# Nanobody variants against bacterial thioredoxin

The target is a bacterial thioredoxin: MKVLNQDEIKNVMSSGSGIVYFGAPWCKDCKFAKPILEELEKAYLNINFYDVNVDDSEGVRDEYAIRHIPTIFYLKDGKEIYDRVVEPRSKSSIEEGIKKLM

The starting nanobody, numbered sequentially rather than by an antibody scheme: EVQLVESGGGLVQPGGSLTLSCAASGFKIYLYNTAWYRQAPGKKRELVAGIDARGSTKYMDSVKGRFTISRDNAKNSVYLQMNSLRAEDTAVYYCATDAGMGKDIGKDEDDYDLWGQGTLVTVSS

The predicted pose of the binder on its target:
Amino acid sequence: MKVLNQDEIKNVMSSGSGIVYFGAPWCKDCKFAKPILEELEKAYLNINFYDVNVDDSEGVRDEYAIRHIPTIFYLKDGKEIYDRVVEPRSKSSIEEGIKKLM
Amino acid sequence: EVQLVESGGGLVQPGGSLTLSCAASGFKIYLYNTAWYRQAPGKKRELVAGIDARGSTKYMDSVKGRFTISRDNAKNSVYLQMNSLRAEDTAVYYCATDAGMGKDIGKDEDDYDLWGQGTLVTVSS
Repeated sequence: MKVLNQDEIKNVMSSGSGIVYFGAPWCKDCKFAKPILEELEKAYLNINFYDVNVDDSEGVRDEYAIRHIPTIFYLKDGKEIYDRVVEPRSKSSIEEGIKKLM
Repeated sequence: EVQLVESGGGLVQPGGSLTLSCAASGFKIYLYNTAWYRQAPGKKRELVAGIDARGSTKYMDSVKGRFTISRDNAKNSVYLQMNSLRAEDTAVYYCATDAGMGKDIGKDEDDYDLWGQGTLVTVSS
């Protein structure tokens, strides 16, 4: 997945399209979700997959009301077109929102 | 390296005080929920106190009014001030951090992402 810096996060969240993953490498639920997203990236070649490390991105959690990690956004032209997925427990829960981006 | 390191344990007489420290490295502790757990010999690990990312705190009933949890963002550390110590407070004390940035502090210990190695507190005459 493409790792975003602070400026790229603002651009993607305001006008971008795709899936945006907010997480951290030490987070247990992130260790479950991230490999699934990497698998799905290979399956959905026409969808952008973005990676945000919340420890490296000051203010981002407050700006987008991120209460838990991992949190997954589904964006089309900077708009959430599907309910964000929080702490997913299955591939199917992640994949449902991807289908809405197609 | 991402880790938590507890310090400040030791031997203290009943009625005494100790301050435990939990120092974080490799992440910003104040973004997350942090809790102190303790485990006495032959007993299950139990929640003592917790502080969430917003600064809200929770205490087990037996320590309420005697223990105070606090956080110093500049030192990337969480503290447990323990006053009026009793023999039943004897345990290994662990700090733990949970990636749930606004979740309830008293959730299942299995939901915590990162644990320190512990610091021993002995309350004895």

Every structure and binding outcome here is computed, not measured.

1. The first design changes phenylalanine 27 to leucine in CDR1 and leucine 114 to threonine in CDR3, and it ranks far below the starting sequence for predicted binding. Phe27 packs against the target's Trp26, which Leu114 only grazes. The variant has no reliable bound structure. Losing an aromatic partner for Trp26 is a plausible cause, but the two mutations cannot be separated here. The starting nanobody remains the parent sequence, the best so far and the basis for the next design.

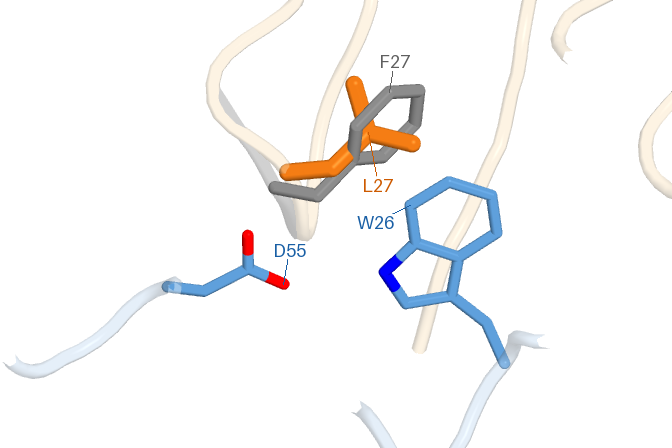
Phenylalanine 27 to leucine, laid onto the parent's pose near target Trp26 and Asp55, with the old side chain gray, the new one orange and target residues blue. Dashes in these pictures mark polar contacts in a single prediction; the discussion ignores those that don't recur across predictions.

2. Mutate aspartate 113 to alanine in CDR3 and the nanobody ends up a far weaker predicted binder. Asp113 rests against target Trp26 and hydrogen bonds to the backbone of target Lys28. Alanine's methyl group cannot make that bond, which may be why no convincing complex emerges.

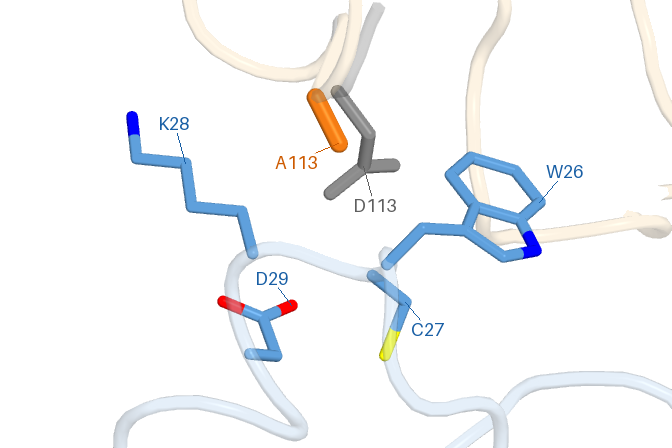
Aspartate 113 to alanine, with target Trp26, Cys27, Lys28 and Asp29.

3. Placed in the parent sequence, the aspartate 113 to arginine mutation severely impairs modelled binding. Its contacts are uncertain, but a long, positive hydrogen bond donor is probably a poor substitute for a short, negative acceptor beside the backbone of target Lys28.

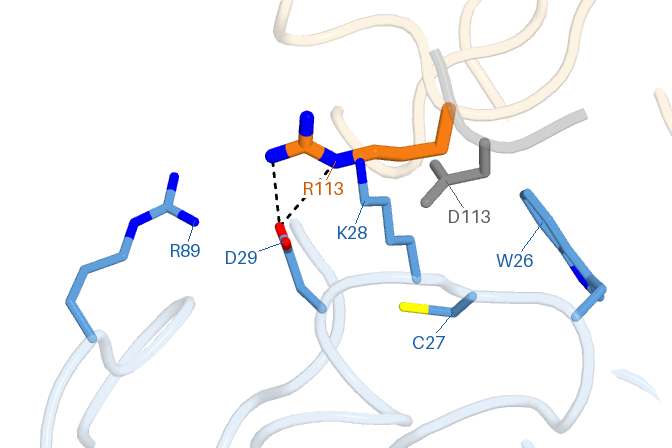
Aspartate 113 to arginine, with target Trp26, Cys27, Lys28, Asp29 and Arg89.

4. The predicted consequence of changing phenylalanine 27 to lysine is greatly weakened binding. A flexible, charged chain replaces the ring that lies against target Trp26, and the nanobody can no longer be placed reliably. This single mutation shows that position 27 matters by itself, probably through that packing.

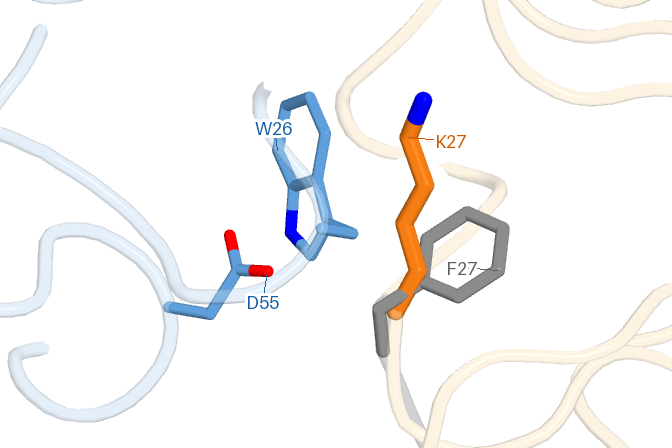
Phenylalanine 27 to lysine, with target Trp26 and Asp55.

5. For aspartate 113 to glutamate, the computed change in binding is a decrease. Glutamate keeps the charge but carries it one carbon farther out. The bound structure is uncertain, though the loss is milder than with alanine or arginine. This suggests that the carboxylate helps, and that reaching the backbone of target Lys28 also depends on length.

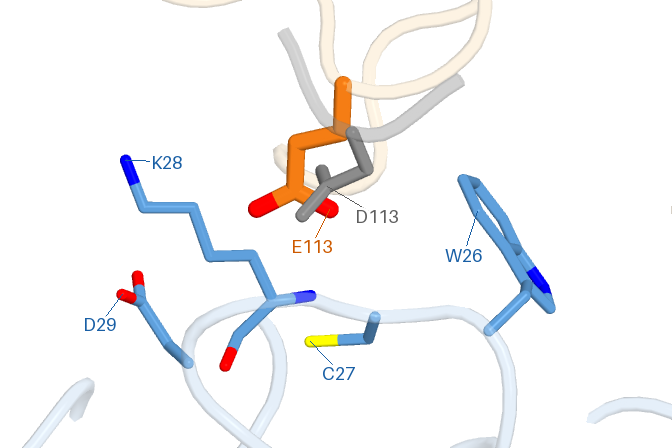
Aspartate 113 to glutamate, with target Trp26, Cys27, Lys28 and Asp29.

6. According to the prediction, changing glycine 102 to glutamine and tyrosine 112 to glutamine, both in CDR3, leaves binding about the same. Gly102 shares a backbone-to-backbone hydrogen bond with target Arg67, whereas Gln102 makes no consistent contact. Meanwhile, position 112 goes from brushing target Lys28 to making a backbone hydrogen bond with it. The loss and gain may offset each other, and neither mutation is kept.

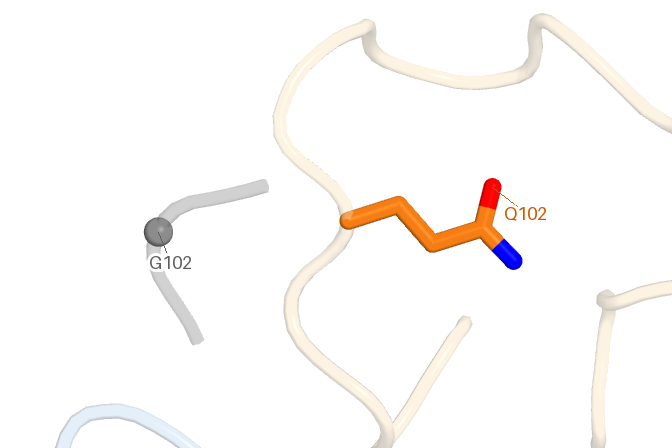
Glycine 102 to glutamine, with the parent laid onto the new pose and no target residue near enough to draw.

7. Compared with the parent sequence, the methionine 101 to leucine design ranks lower for predicted binding. In CDR3, Met101 packs against target Arg61 while its backbone pairs with that of target Arg67. The variant's placement is unclear. Leucine is also hydrophobic, so its branched shape may simply fit less well than methionine's longer, flexible chain.

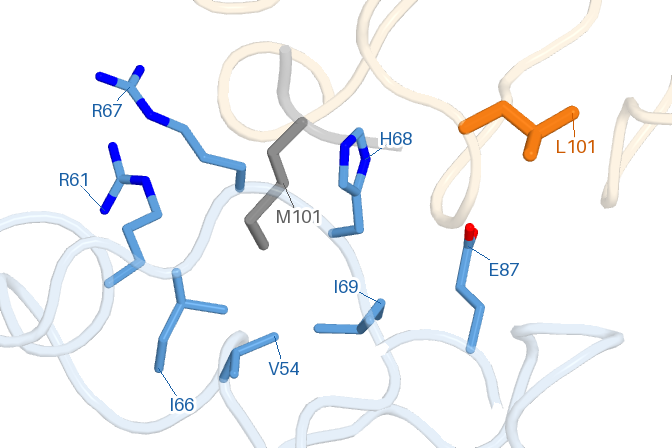
Methionine 101 to leucine, laid onto the parent's pose among target residues including Val54, Arg61, Ile66 and Arg67.

8. Change isoleucine 29 to phenylalanine in CDR1 and aspartate 52 to threonine in CDR2, and the result is a weaker predicted binder. Neither original residue touches the target consistently, and the variant gives no dependable complex, so the contacts do not explain this loss.

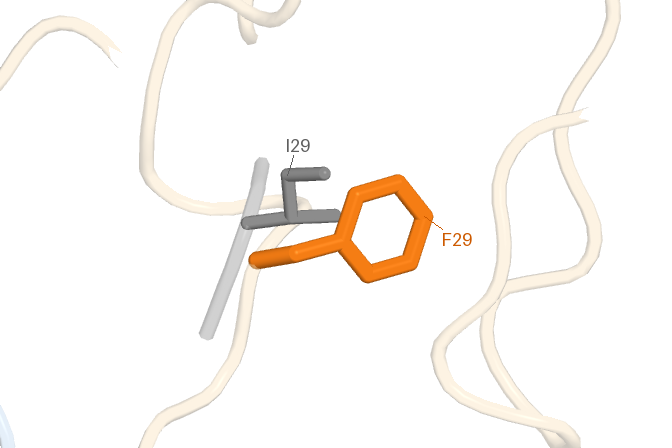
Isoleucine 29 to phenylalanine, with no target residue near enough to draw.

9. Introduced together into CDR3, glycine 100 to tyrosine and aspartate 110 to asparagine boost predicted binding. Gly100 hardly reaches target Arg67 and His68, but Tyr100 packs against both, and aromatic rings generally suit these flat side chains. Position 110 keeps its backbone hydrogen bond to target Lys28. Elsewhere, the nanobody's own Lys28 gains packing and hydrogen bonds with target Asp55, while its Tyr32 stops packing there. The new ring is the likelier contributor, although neither mutation is tested alone. Both enter the parent sequence.

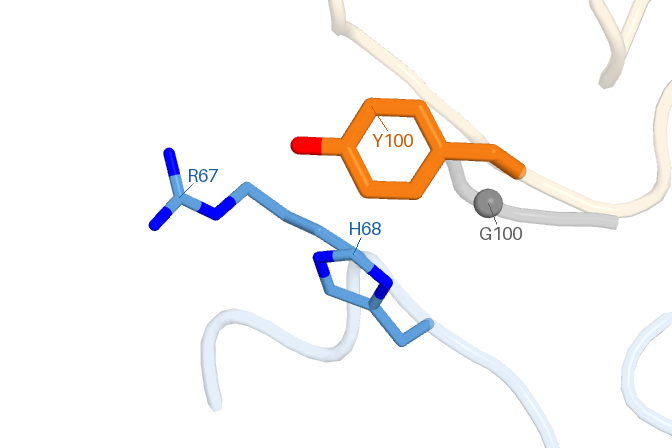
Glycine 100 to tyrosine, with target Arg67 and His68.

10. The consequence of mutating aspartate 113 to methionine is much weaker computed binding. In the current parent, Asp113 lies against target Trp26 and Lys28 and still bonds to the latter's backbone. Methionine yields no trustworthy pose, suggesting that hydrophobic bulk cannot replace the polar contact.

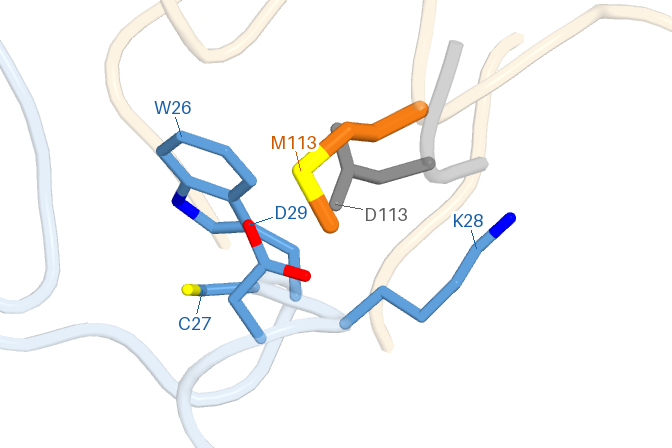
Aspartate 113 to methionine, with target Trp26, Cys27, Lys28 and Asp29.

11. For leucine 31 to isoleucine in CDR1, the predicted change in binding is a large increase. Leu31 touches target Asp55 and Arg61, and Ile31 keeps both while adding target Val54. The nanobody's Tyr32 also regains its packing against target Asp55, and its Leu114 settles against target Trp26. Moving the branch point closer to the backbone seems to improve the fit without adding any atoms. Ile31 is carried forward.

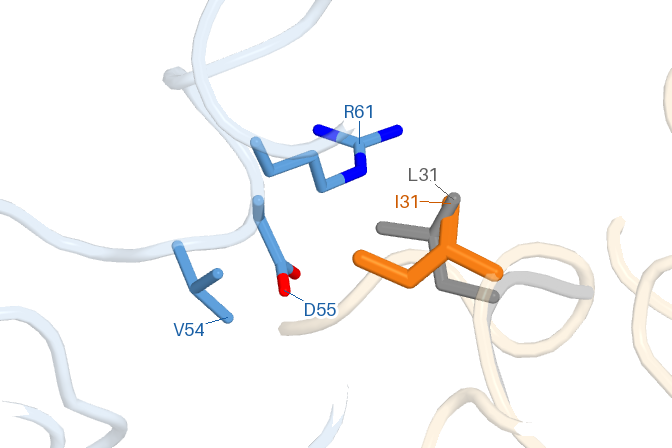
Leucine 31 to isoleucine, with target Val54, Asp55 and Arg61.

12. According to the model, mutating aspartate 98 to glutamate in CDR3 increases binding. Both side chains only skim target Trp26, so the contacts offer no clear reason for the gain. Glu98 joins the parent sequence.

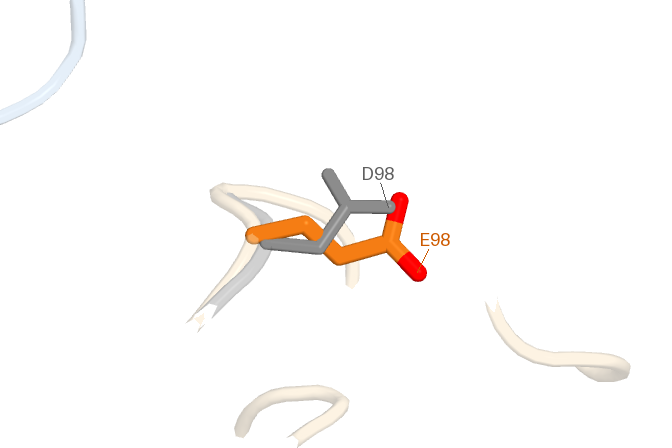
Aspartate 98 to glutamate, with no target residue near enough to draw.

13. Set against the parent sequence, the alanine 99 to glutamate design ranks far lower for predicted binding. Ala99, in CDR3, nestles against target Trp26, Cys27 and Ile69. The variant has no reliable placement, probably because this nonpolar spot has little room for a larger side chain, let alone a charged one.

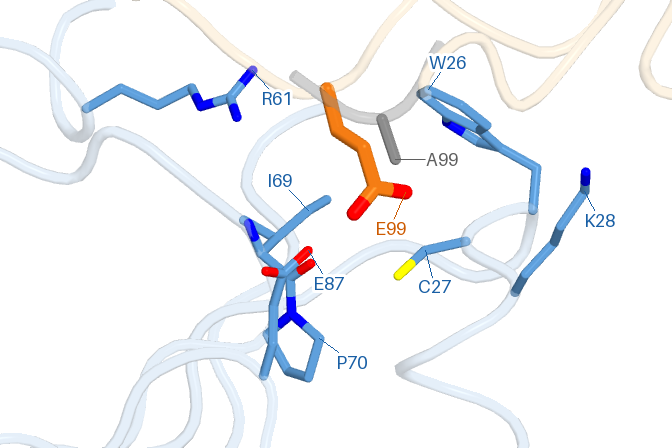
Alanine 99 to glutamate, with target residues including Trp26, Cys27, Ile69 and Pro70.

14. Switch tyrosine 32 to isoleucine in CDR1 and the nanobody is expected to bind far more weakly. Tyr32 spans target Trp26, Val54 and Asp55, and hydrogen bonds to Asp55. The new contacts are uncertain, but isoleucine has neither a ring nor a hydroxyl, so it likely gives up both the broad packing and the bond.

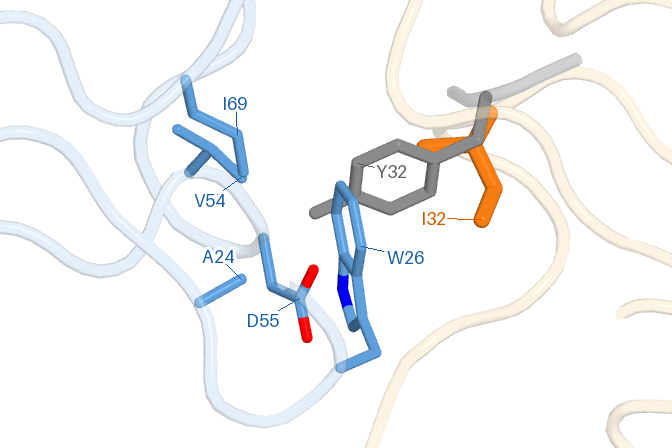
Tyrosine 32 to isoleucine, with target Ala24, Trp26, Val54, Asp55 and Ile69.

15. Swapped into the parent sequence, tyrosine 100 to histidine and aspartate 113 to isoleucine sharply impair predicted binding. Tyr100 lies against target Arg67 and His68, while Asp113 contacts target Trp26, Cys27 and Lys28 and bonds to the Lys28 backbone. The variant cannot be placed with confidence. Earlier results at position 113 suggest that losing aspartate could account for the drop, leaving histidine's effect unknown.

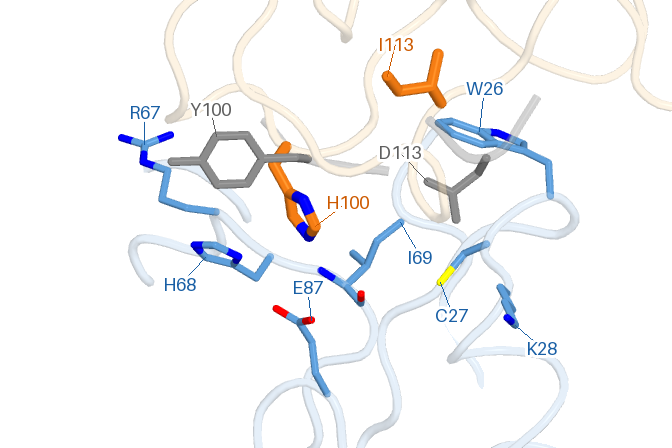
Tyrosine 100 to histidine and aspartate 113 to isoleucine, with target residues including Trp26, Lys28, Arg67 and His68.

16. The modelled consequence of changing alanine 99 to isoleucine is greatly weakened binding. Isoleucine is nonpolar, like the patch formed by target Trp26, Cys27 and Ile69, yet no credible complex results. Together with the glutamate design, this points to size as the likely limit at position 99.

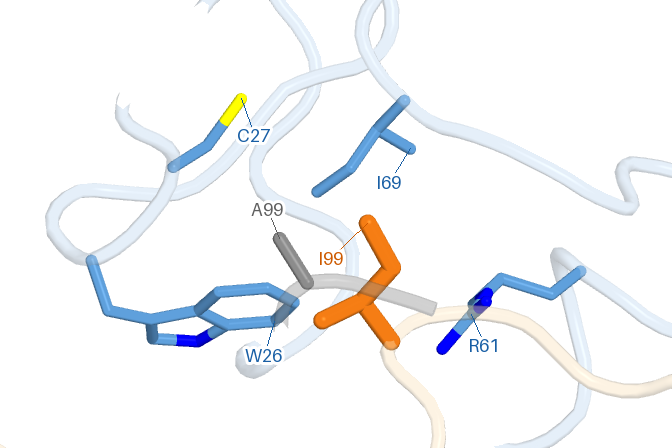
Alanine 99 to isoleucine, with target Trp26, Cys27, Arg61 and Ile69.

17. For asparagine 110 to glutamine, predicted binding is essentially unchanged. Both residues make a backbone hydrogen bond to target Lys28, which may explain why the longer side chain matters little. The parent sequence keeps Asn110.

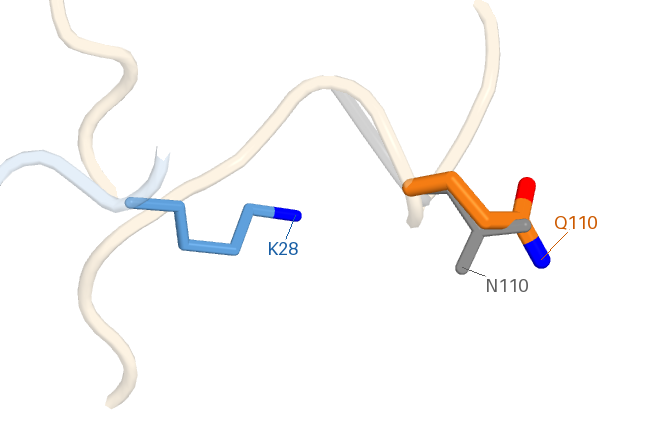
Asparagine 110 to glutamine, with target Lys28.

The best design of the series combines leucine 31 to isoleucine, aspartate 98 to glutamate, glycine 100 to tyrosine and aspartate 110 to asparagine. It ranks far above the start for predicted binding, and its interface is modelled with confidence.

Its sequence is: EVQLVESGGGLVQPGGSLTLSCAASGFKIYIYNTAWYRQAPGKKRELVAGIDARGSTKYMDSVKGRFTISRDNAKNSVYLQMNSLRAEDTAVYYCATEAYMGKDIGKDENDYDLWGQGTLVTVSS

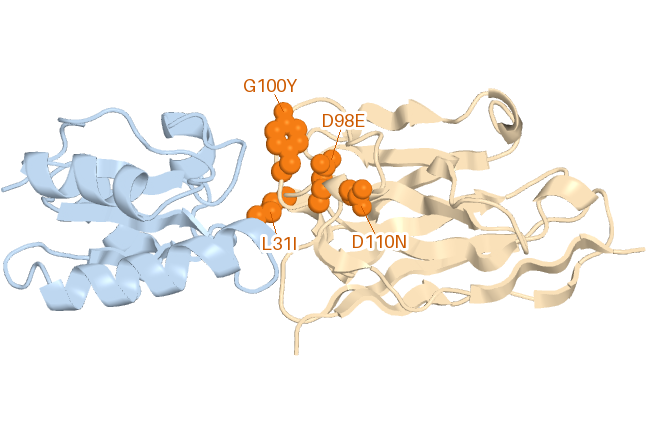
The whole final complex, with the target pale blue, the nanobody pale orange and the side chains that differ from the start as orange spheres.

The predictions favor a binder that surrounds the target's Trp26, here with nanobody residues Val2, Phe27, Tyr32, Thr97, Ala99, Asp113 and Leu114. Within that group, they favor aromatic rings at 27 and 32, a small side chain at 99, and aspartate at 113 to meet the backbone of target Lys28.

Around target Val54, Asp55 and Arg61, shape appears to count: isoleucine outranks leucine at binder position 31, and methionine outranks leucine at 101. The target's Arg67 and His68 loop takes a backbone hydrogen bond from Met101 and packing from Tyr100, whose benefit is seen only alongside Asn110. Binder position 110 accepts either asparagine or glutamine, and glutamate is preferred to aspartate at 98 for reasons the contacts leave open.

The changes to avoid, by these predictions, are removing the binder's rings at 27 or 32, enlarging Ala99, and replacing Asp113, even with glutamate.